The target is an AIG2-like family protein from Peptoniphilus.

Target sequence: MKKYIAYGSNINVEWMKETCPGSELLGSGYILNAKLLFRGKGYLNLVLGPGYGKVPVSIWNISEENERALDNYEEYPSYYVKKNILVLGDKGIEEGMVYVMTDEFKDIKKAPEDFYVKRVLDGFEQMSYDKKPVEDALEEICK

Starting binder: QKFLTDEEIEKIMNDPELSEALRKAFEEYKDDIDELVEAVKKVLKKKKLSEEQLKGLVEEVKKVLKKALKNDIEIDQVIIAIKALVEIYMKA

Co-folded model of the target and the binder:
Amino acid sequence: MKKYIAYGSNINVEWMKETCPGSELLGSGYILNAKLLFRGKGYLNLVLGPGYGKVPVSIWNISEENERALDNYEEYPSYYVKKNILVLGDKGIEEGMVYVMTDEFKDIKKAPEDFYVKRVLDGFEQMSYDKKPVEDALEEICK
Amino acid sequence: QKFLTDEEIEKIMNDPELSEALRKAFEEYKDDIDELVEAVKKVLKKKKLSEEQLKGLVEEVKKVLKKALKNDIEIDQVIIAIKALVEIYMKA
Repeated sequence: MKKYIAYGSNINVEWMKETCPGSELLGSGYILNAKLLFRGKGYLNLVLGPGYGKVPVSIWNISEENERALDNYEEYPSYYVKKNILVLGDKGIEEGMVYVMTDEFKDIKKAPEDFYVKRVLDGFEQMSYDKKPVEDALEEICK
Repeated sequence: QKFLTDEEIEKIMNDPELSEALRKAFEEYKDDIDELVEAVKKVLKKKKLSEEQLKGLVEEVKKVLKKALKNDIEIDQVIIAIKALVEIYMKA
């Protein structure tokens, strides 16, 4: 089992459990010095930088089978790659794996489809997360 | 709860002096966890924490540093995590 950090559609519990049967939601947290952007094929990317804000995240416990399923849905390693990151959680600082876009896709601007935005925001609502990081990403891409 | 308010997060993101001190400690001692922990502890003593606060903080900082070295965590993430722990322990 390993910790997987979700900042986008996989915050949506019903969606995440469909992709990763047997996964366990461990808790919530923030990635600091971070923001969300819509890039690549119109999906969220996590971007780190000093002075950025905080991004709410869900912390999942996943099996190797779950990770293989996530790799398939994230199109690892051509669309997203894996990084280890620190999360400010309820029990202090935790470490987990996050998917971030490759260099090929991270700078391509494309607005998201409505179904994806709904899936993400439903997840944020379910978890009572502040939607501002997603709303700011929408404002940025739709200028 | 260990969550920080938006104001507290802004405070830690806008403290470049602490960030620079931590960066120097990490860059100089990254290959020796025991020396790194001592260097970071020396930096954190300047924060005028109580002995109880400092003891708890150093315990958590040791855990963060071990995770970071094992998992190749970016130094900026380590620095902001330590600064978050400082703020948490100062309000406790």

All structures here are computed, and every effect on binding is judged from those models rather than measured.

Q: The template, the best design so far, is initially the starting binder. Its F3 touches target D90, I73 lies against target N84, I85 and L86, and L85 meets target I93. How does F3Q/I73L/L85Y affect affinity?

A: Predicted affinity falls sharply. Q3 hydrogen-bonds to target D90 and Y85 to the target I93 backbone, but L73 loses target I85, and binder K67 and N71 lose hydrogen bonds to target I93 and N84. No single substitution can be blamed.

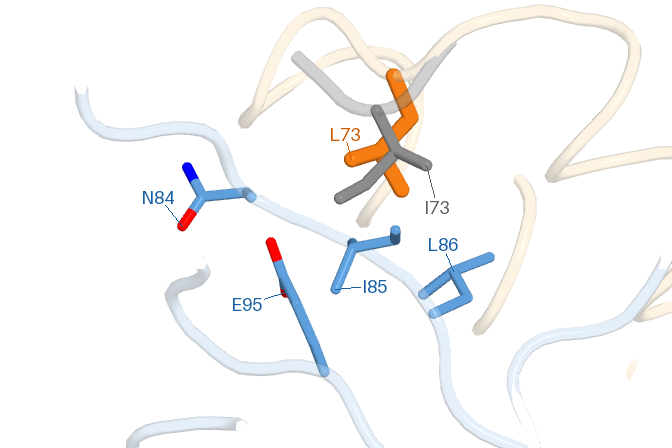
I73L beside target N84, I85, L86 and E95, with the old side chain gray, the new one orange and target residues blue. Here and below, any dashes link polar atoms that lie close in one sampled model; some don't hold up in repeat predictions, and the text doesn't count them.

Q: Binder I80, in helix 5, rests on target L32 and N33. Does I80P strengthen or weaken binding?

A: Neither; predicted binding stays about the same. P80 keeps only target L32, and the same K67 and N71 bonds disappear. New hydrogen bonds from binder N71 to target E95 and binder D76 to target N33 may compensate.

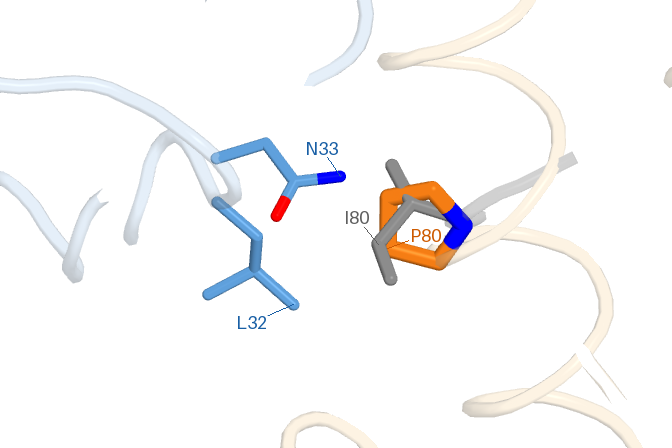
I80P beside target L32 and N33.

Q: Binder I73 reaches from a loop to the target strand spanning N84 to L86. What would you expect from I73A alone?

A: Expect much weaker binding. A73 makes no lasting contact, and binder Q77 loses target I85. The K67 and N71 bonds also go, but I80P tolerated that, so the likelier cause is the missing hydrophobic bulk.

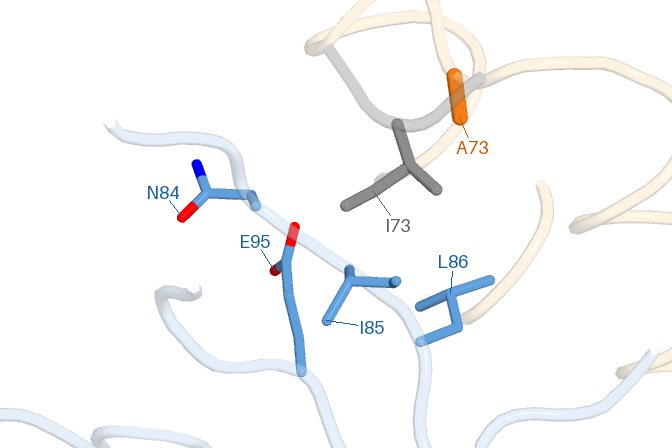
I73A beside target N84, I85, L86 and E95.

Q: Binder I9, in helix 1, leans on target K54. Would I9E tighten or loosen the grip?

A: Loosen it, the model predicts, although E9 keeps the contact and adds a salt bridge to target K54. Partly burying a charge may cost more than the pairing returns.

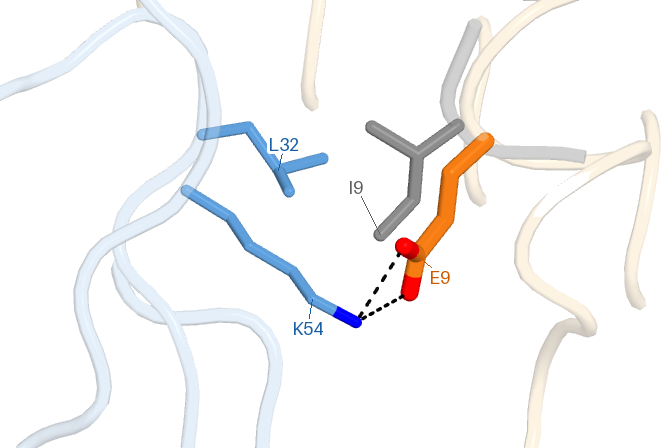
I9E beside target L32 and K54.

Q: Binder K2 grazes target D90 and F3 rests on it. Q77 hydrogen-bonds to the target L32 backbone and touches target L48 and I85. Is K2N/F3W/Q77K the better binder?

A: No, it is predicted to be far worse. The model cannot place this mutant reliably on the target, so there are no contacts to explain the loss.

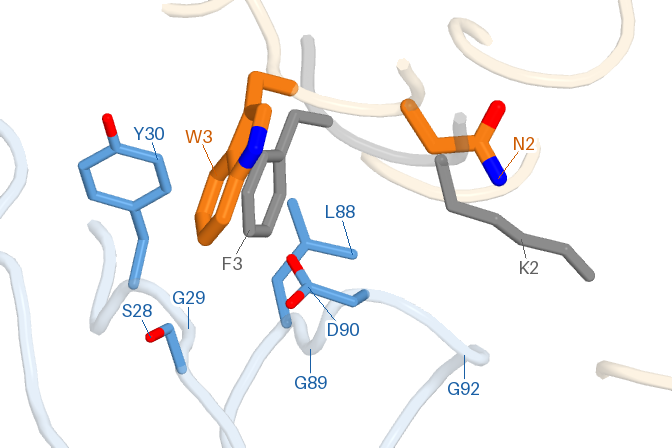
K2N and F3W near target Y30, L88 and D90.

Q: Binder E74, in a loop, only brushes target L48 and K83. If E74Q were the only difference from the template, would binding remain the same?

A: Yes, roughly, by prediction. Q74 still brushes target L48, and the lost charge apparently matters little at this edge.

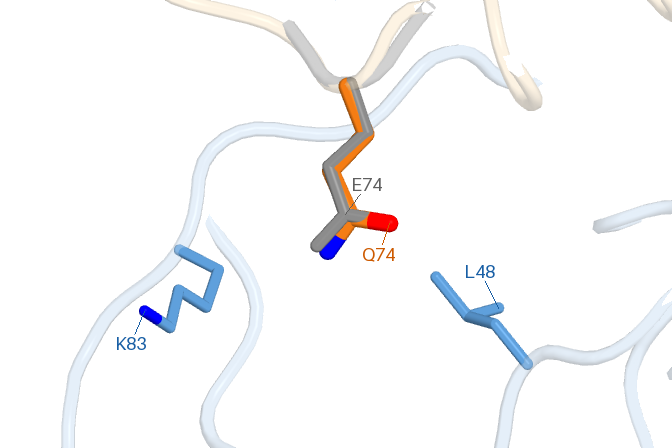
E74Q beside target L48 and K83.

Q: Binder A84, in helix 5, hardly reaches target L32 and L88. Evaluate the effect of A84Y on affinity.

A: There is no discernible predicted effect. Y84 settles against target L88 and binder I12 gains target L32, but binder Q77 loses its hydrogen bond to target L32. These changes may cancel.

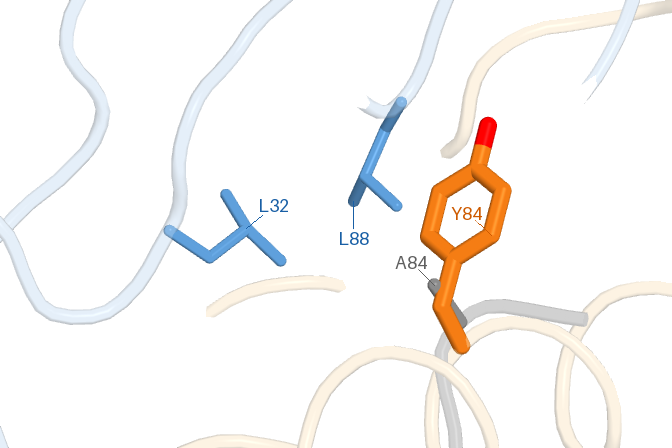
A84Y beside target L32 and L88.

Q: Binder D6, in helix 1, forms a salt bridge with target K54. Does D6Q strengthen or weaken binding?

A: It is predicted to weaken it. Q6 hydrogen-bonds to target K54, and binder Q1 gains a backbone bond to target D90, but these neutral bonds seem not to replace the charge pair.

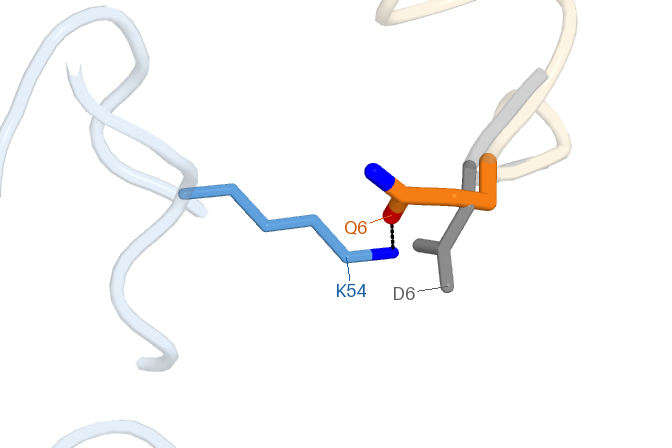
D6Q beside target K54.

Q: Binder L85, in helix 5, sits against target I93. What would you expect from L85T?

A: Expect roughly unchanged binding. The shorter T85 scarcely reaches target I93, suggesting that this contact contributes little.

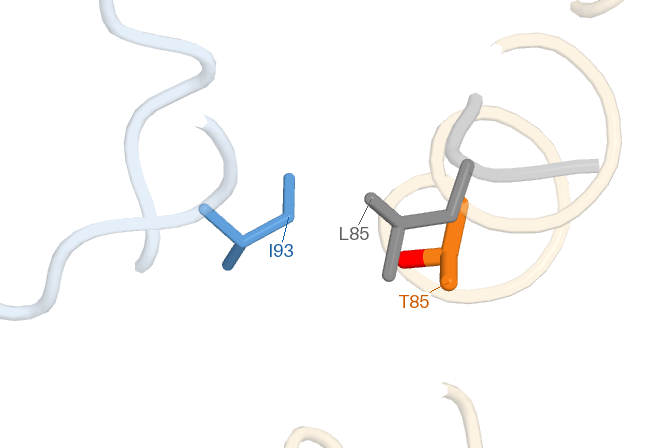
L85T beside target I93.

Q: Binder K2, in the N-terminal loop, skims target D90. Would K2R tighten or loosen the grip?

A: Neither, by prediction. R2 keeps the positive charge and only grazes target D90 and G92, probably staying mostly in solvent.

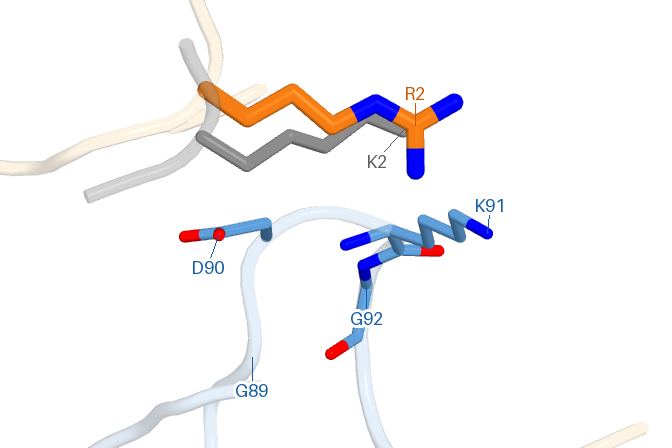
K2R near target D90 and G92.

Q: Binder I73 covers target N84, I85 and L86, V78 brushes target L86, and A81 touches target I93. Is I73Y/V78W/A81F the better binder?

A: No, it is predicted to be far worse. Y73 hydrogen-bonds to target E95 but loses target I85 and L86. W78 finds no stable contact, while F81 meets target L86 and I93. Binder V64 and K67 lose their links to target I93. The three aromatics may crowd the interface, though their effects cannot be separated.

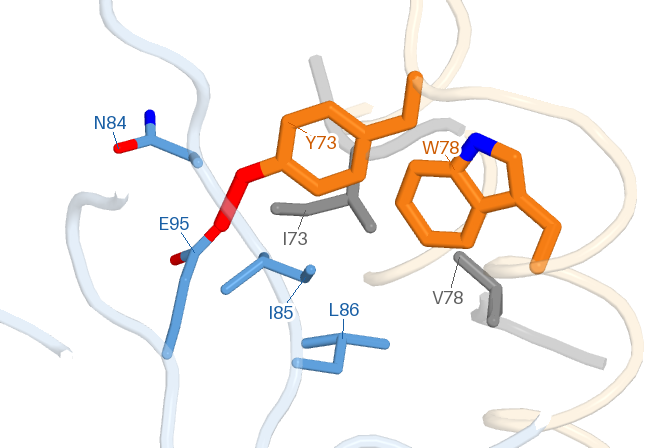
I73Y and V78W near target N84, I85, L86 and E95.

Q: Binder F3 lies on target D90. If F3P were the only change, would binding remain the same?

A: Yes, it is predicted to stay about level. P3 has no persistent target contact, so the aromatic ring appears dispensable.

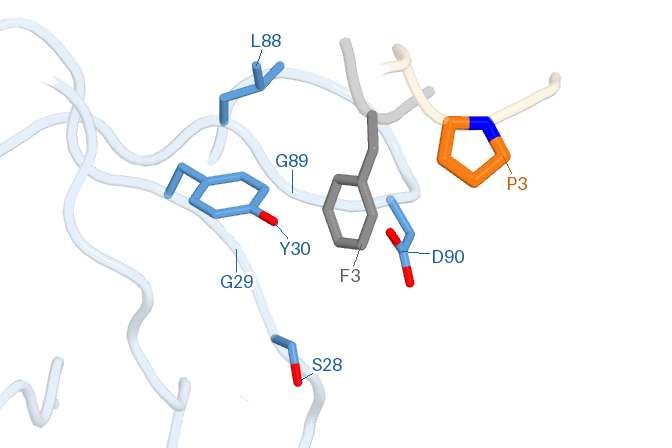
F3P near target Y30, L88 and D90.

Q: Binder P16, in helix 2, makes no regular target contact, I80 touches target L32 and N33, and A81 touches target I93. Evaluate the effect of P16Y/I80V/A81S on affinity.

A: Predicted affinity increases, and this mutant becomes the template. Y16 stays off the target, while V80 and S81 keep their predecessors' partners. The contacts neither explain the gain nor single out a substitution.

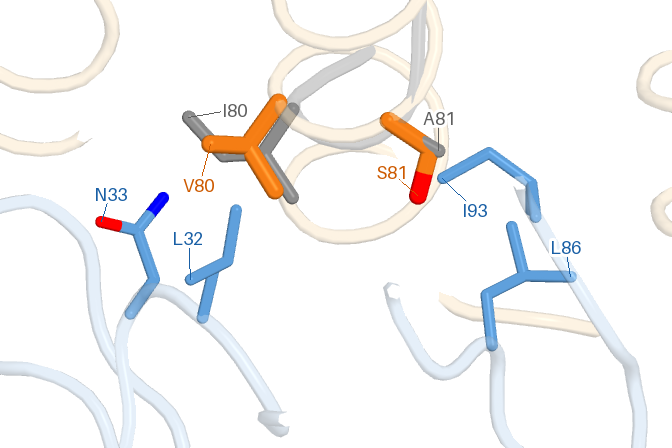
I80V and A81S beside target L32, N33, L86 and I93.

Q: Binder Q77, in helix 5, hydrogen-bonds to the target L32 backbone and touches target L48 and I85. Does Q77N strengthen or weaken the new template's binding?

A: It is predicted to strengthen it, and is carried forward. N77 switches to target L86, touching it and hydrogen-bonding to its backbone. Binder K2 gains a hydrogen bond to target Y30, and binder K67 contacts target E95. The shorter amide may let the helix seat better against the strand.

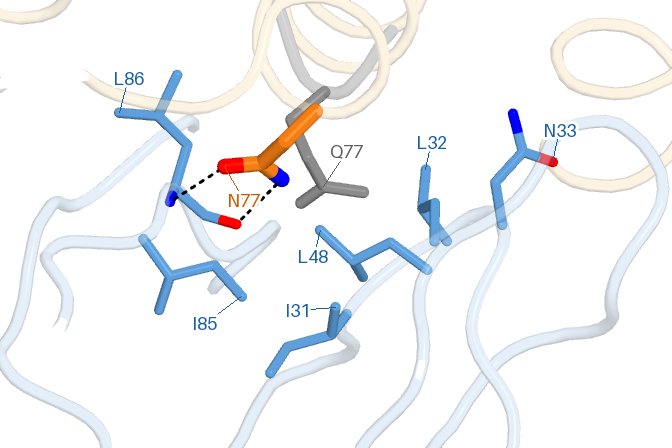
Q77N among target L32, L48, I85 and L86.

Q: Binder E74 makes only glancing contact with target L48. What would you expect from E74D?

A: Expect roughly unchanged binding, so the template stays. D74 sits more firmly against target L48, but an acid probably gains little from a leucine.

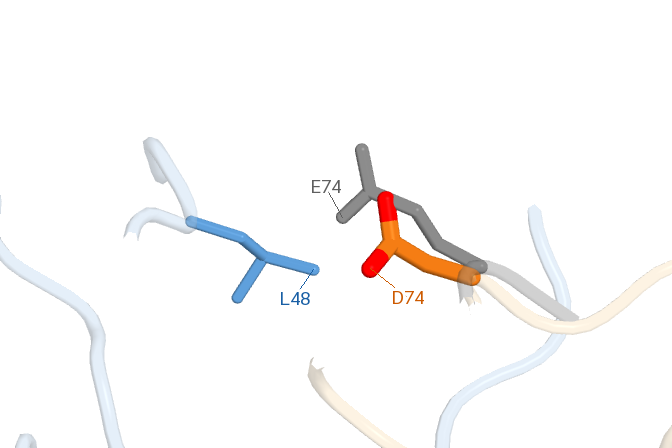
E74D beside target L48.

Q: Binder D76, in helix 5, just brushes target P50. Would D76I tighten or loosen the grip?

A: Tighten it, the model predicts, and this mutant becomes the template. I76 nestles against target N33, L48, G49 and P50. A branched hydrophobic side chain likely suits this largely nonpolar patch better than a carboxylate.

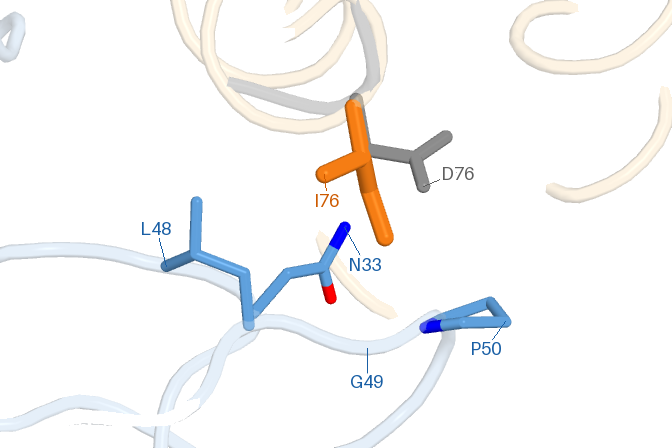
D76I beside target N33, L48, G49 and P50.

The best design overall carries P16Y/D76I/Q77N/I80V/A81S and is predicted to bind far better than the starting binder.

Final binder: QKFLTDEEIEKIMNDYELSEALRKAFEEYKDDIDELVEAVKKVLKKKKLSEEQLKGLVEEVKKVLKKALKNDIEIINVIVSIKALVEIYMKA

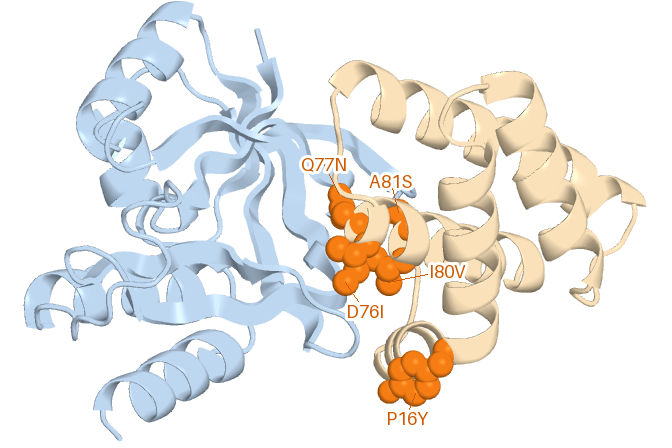
The final complex, with the target pale blue, the binder pale orange and side chains that differ from the start as orange spheres.

The predictions favor isoleucine at binder 73 against target N84 and L86, isoleucine at 76 over target L48 to P50, and a short amide at 77 bonding to the target L86 backbone. At target K54, they favor an acid at binder 6 and a hydrophobic side chain at 9. Binder Y16, V80 and S81 are supported only as a set, while positions 2, 3, 74, 84 and 85 each tolerate the single substitutions tried.

The predictions argue against shrinking binder I73 to alanine, neutralizing D6 or putting an acid at 9. The combinations containing leucine or tyrosine at 73, or lysine at 77, are also best avoided, although those substitutions were never tested alone.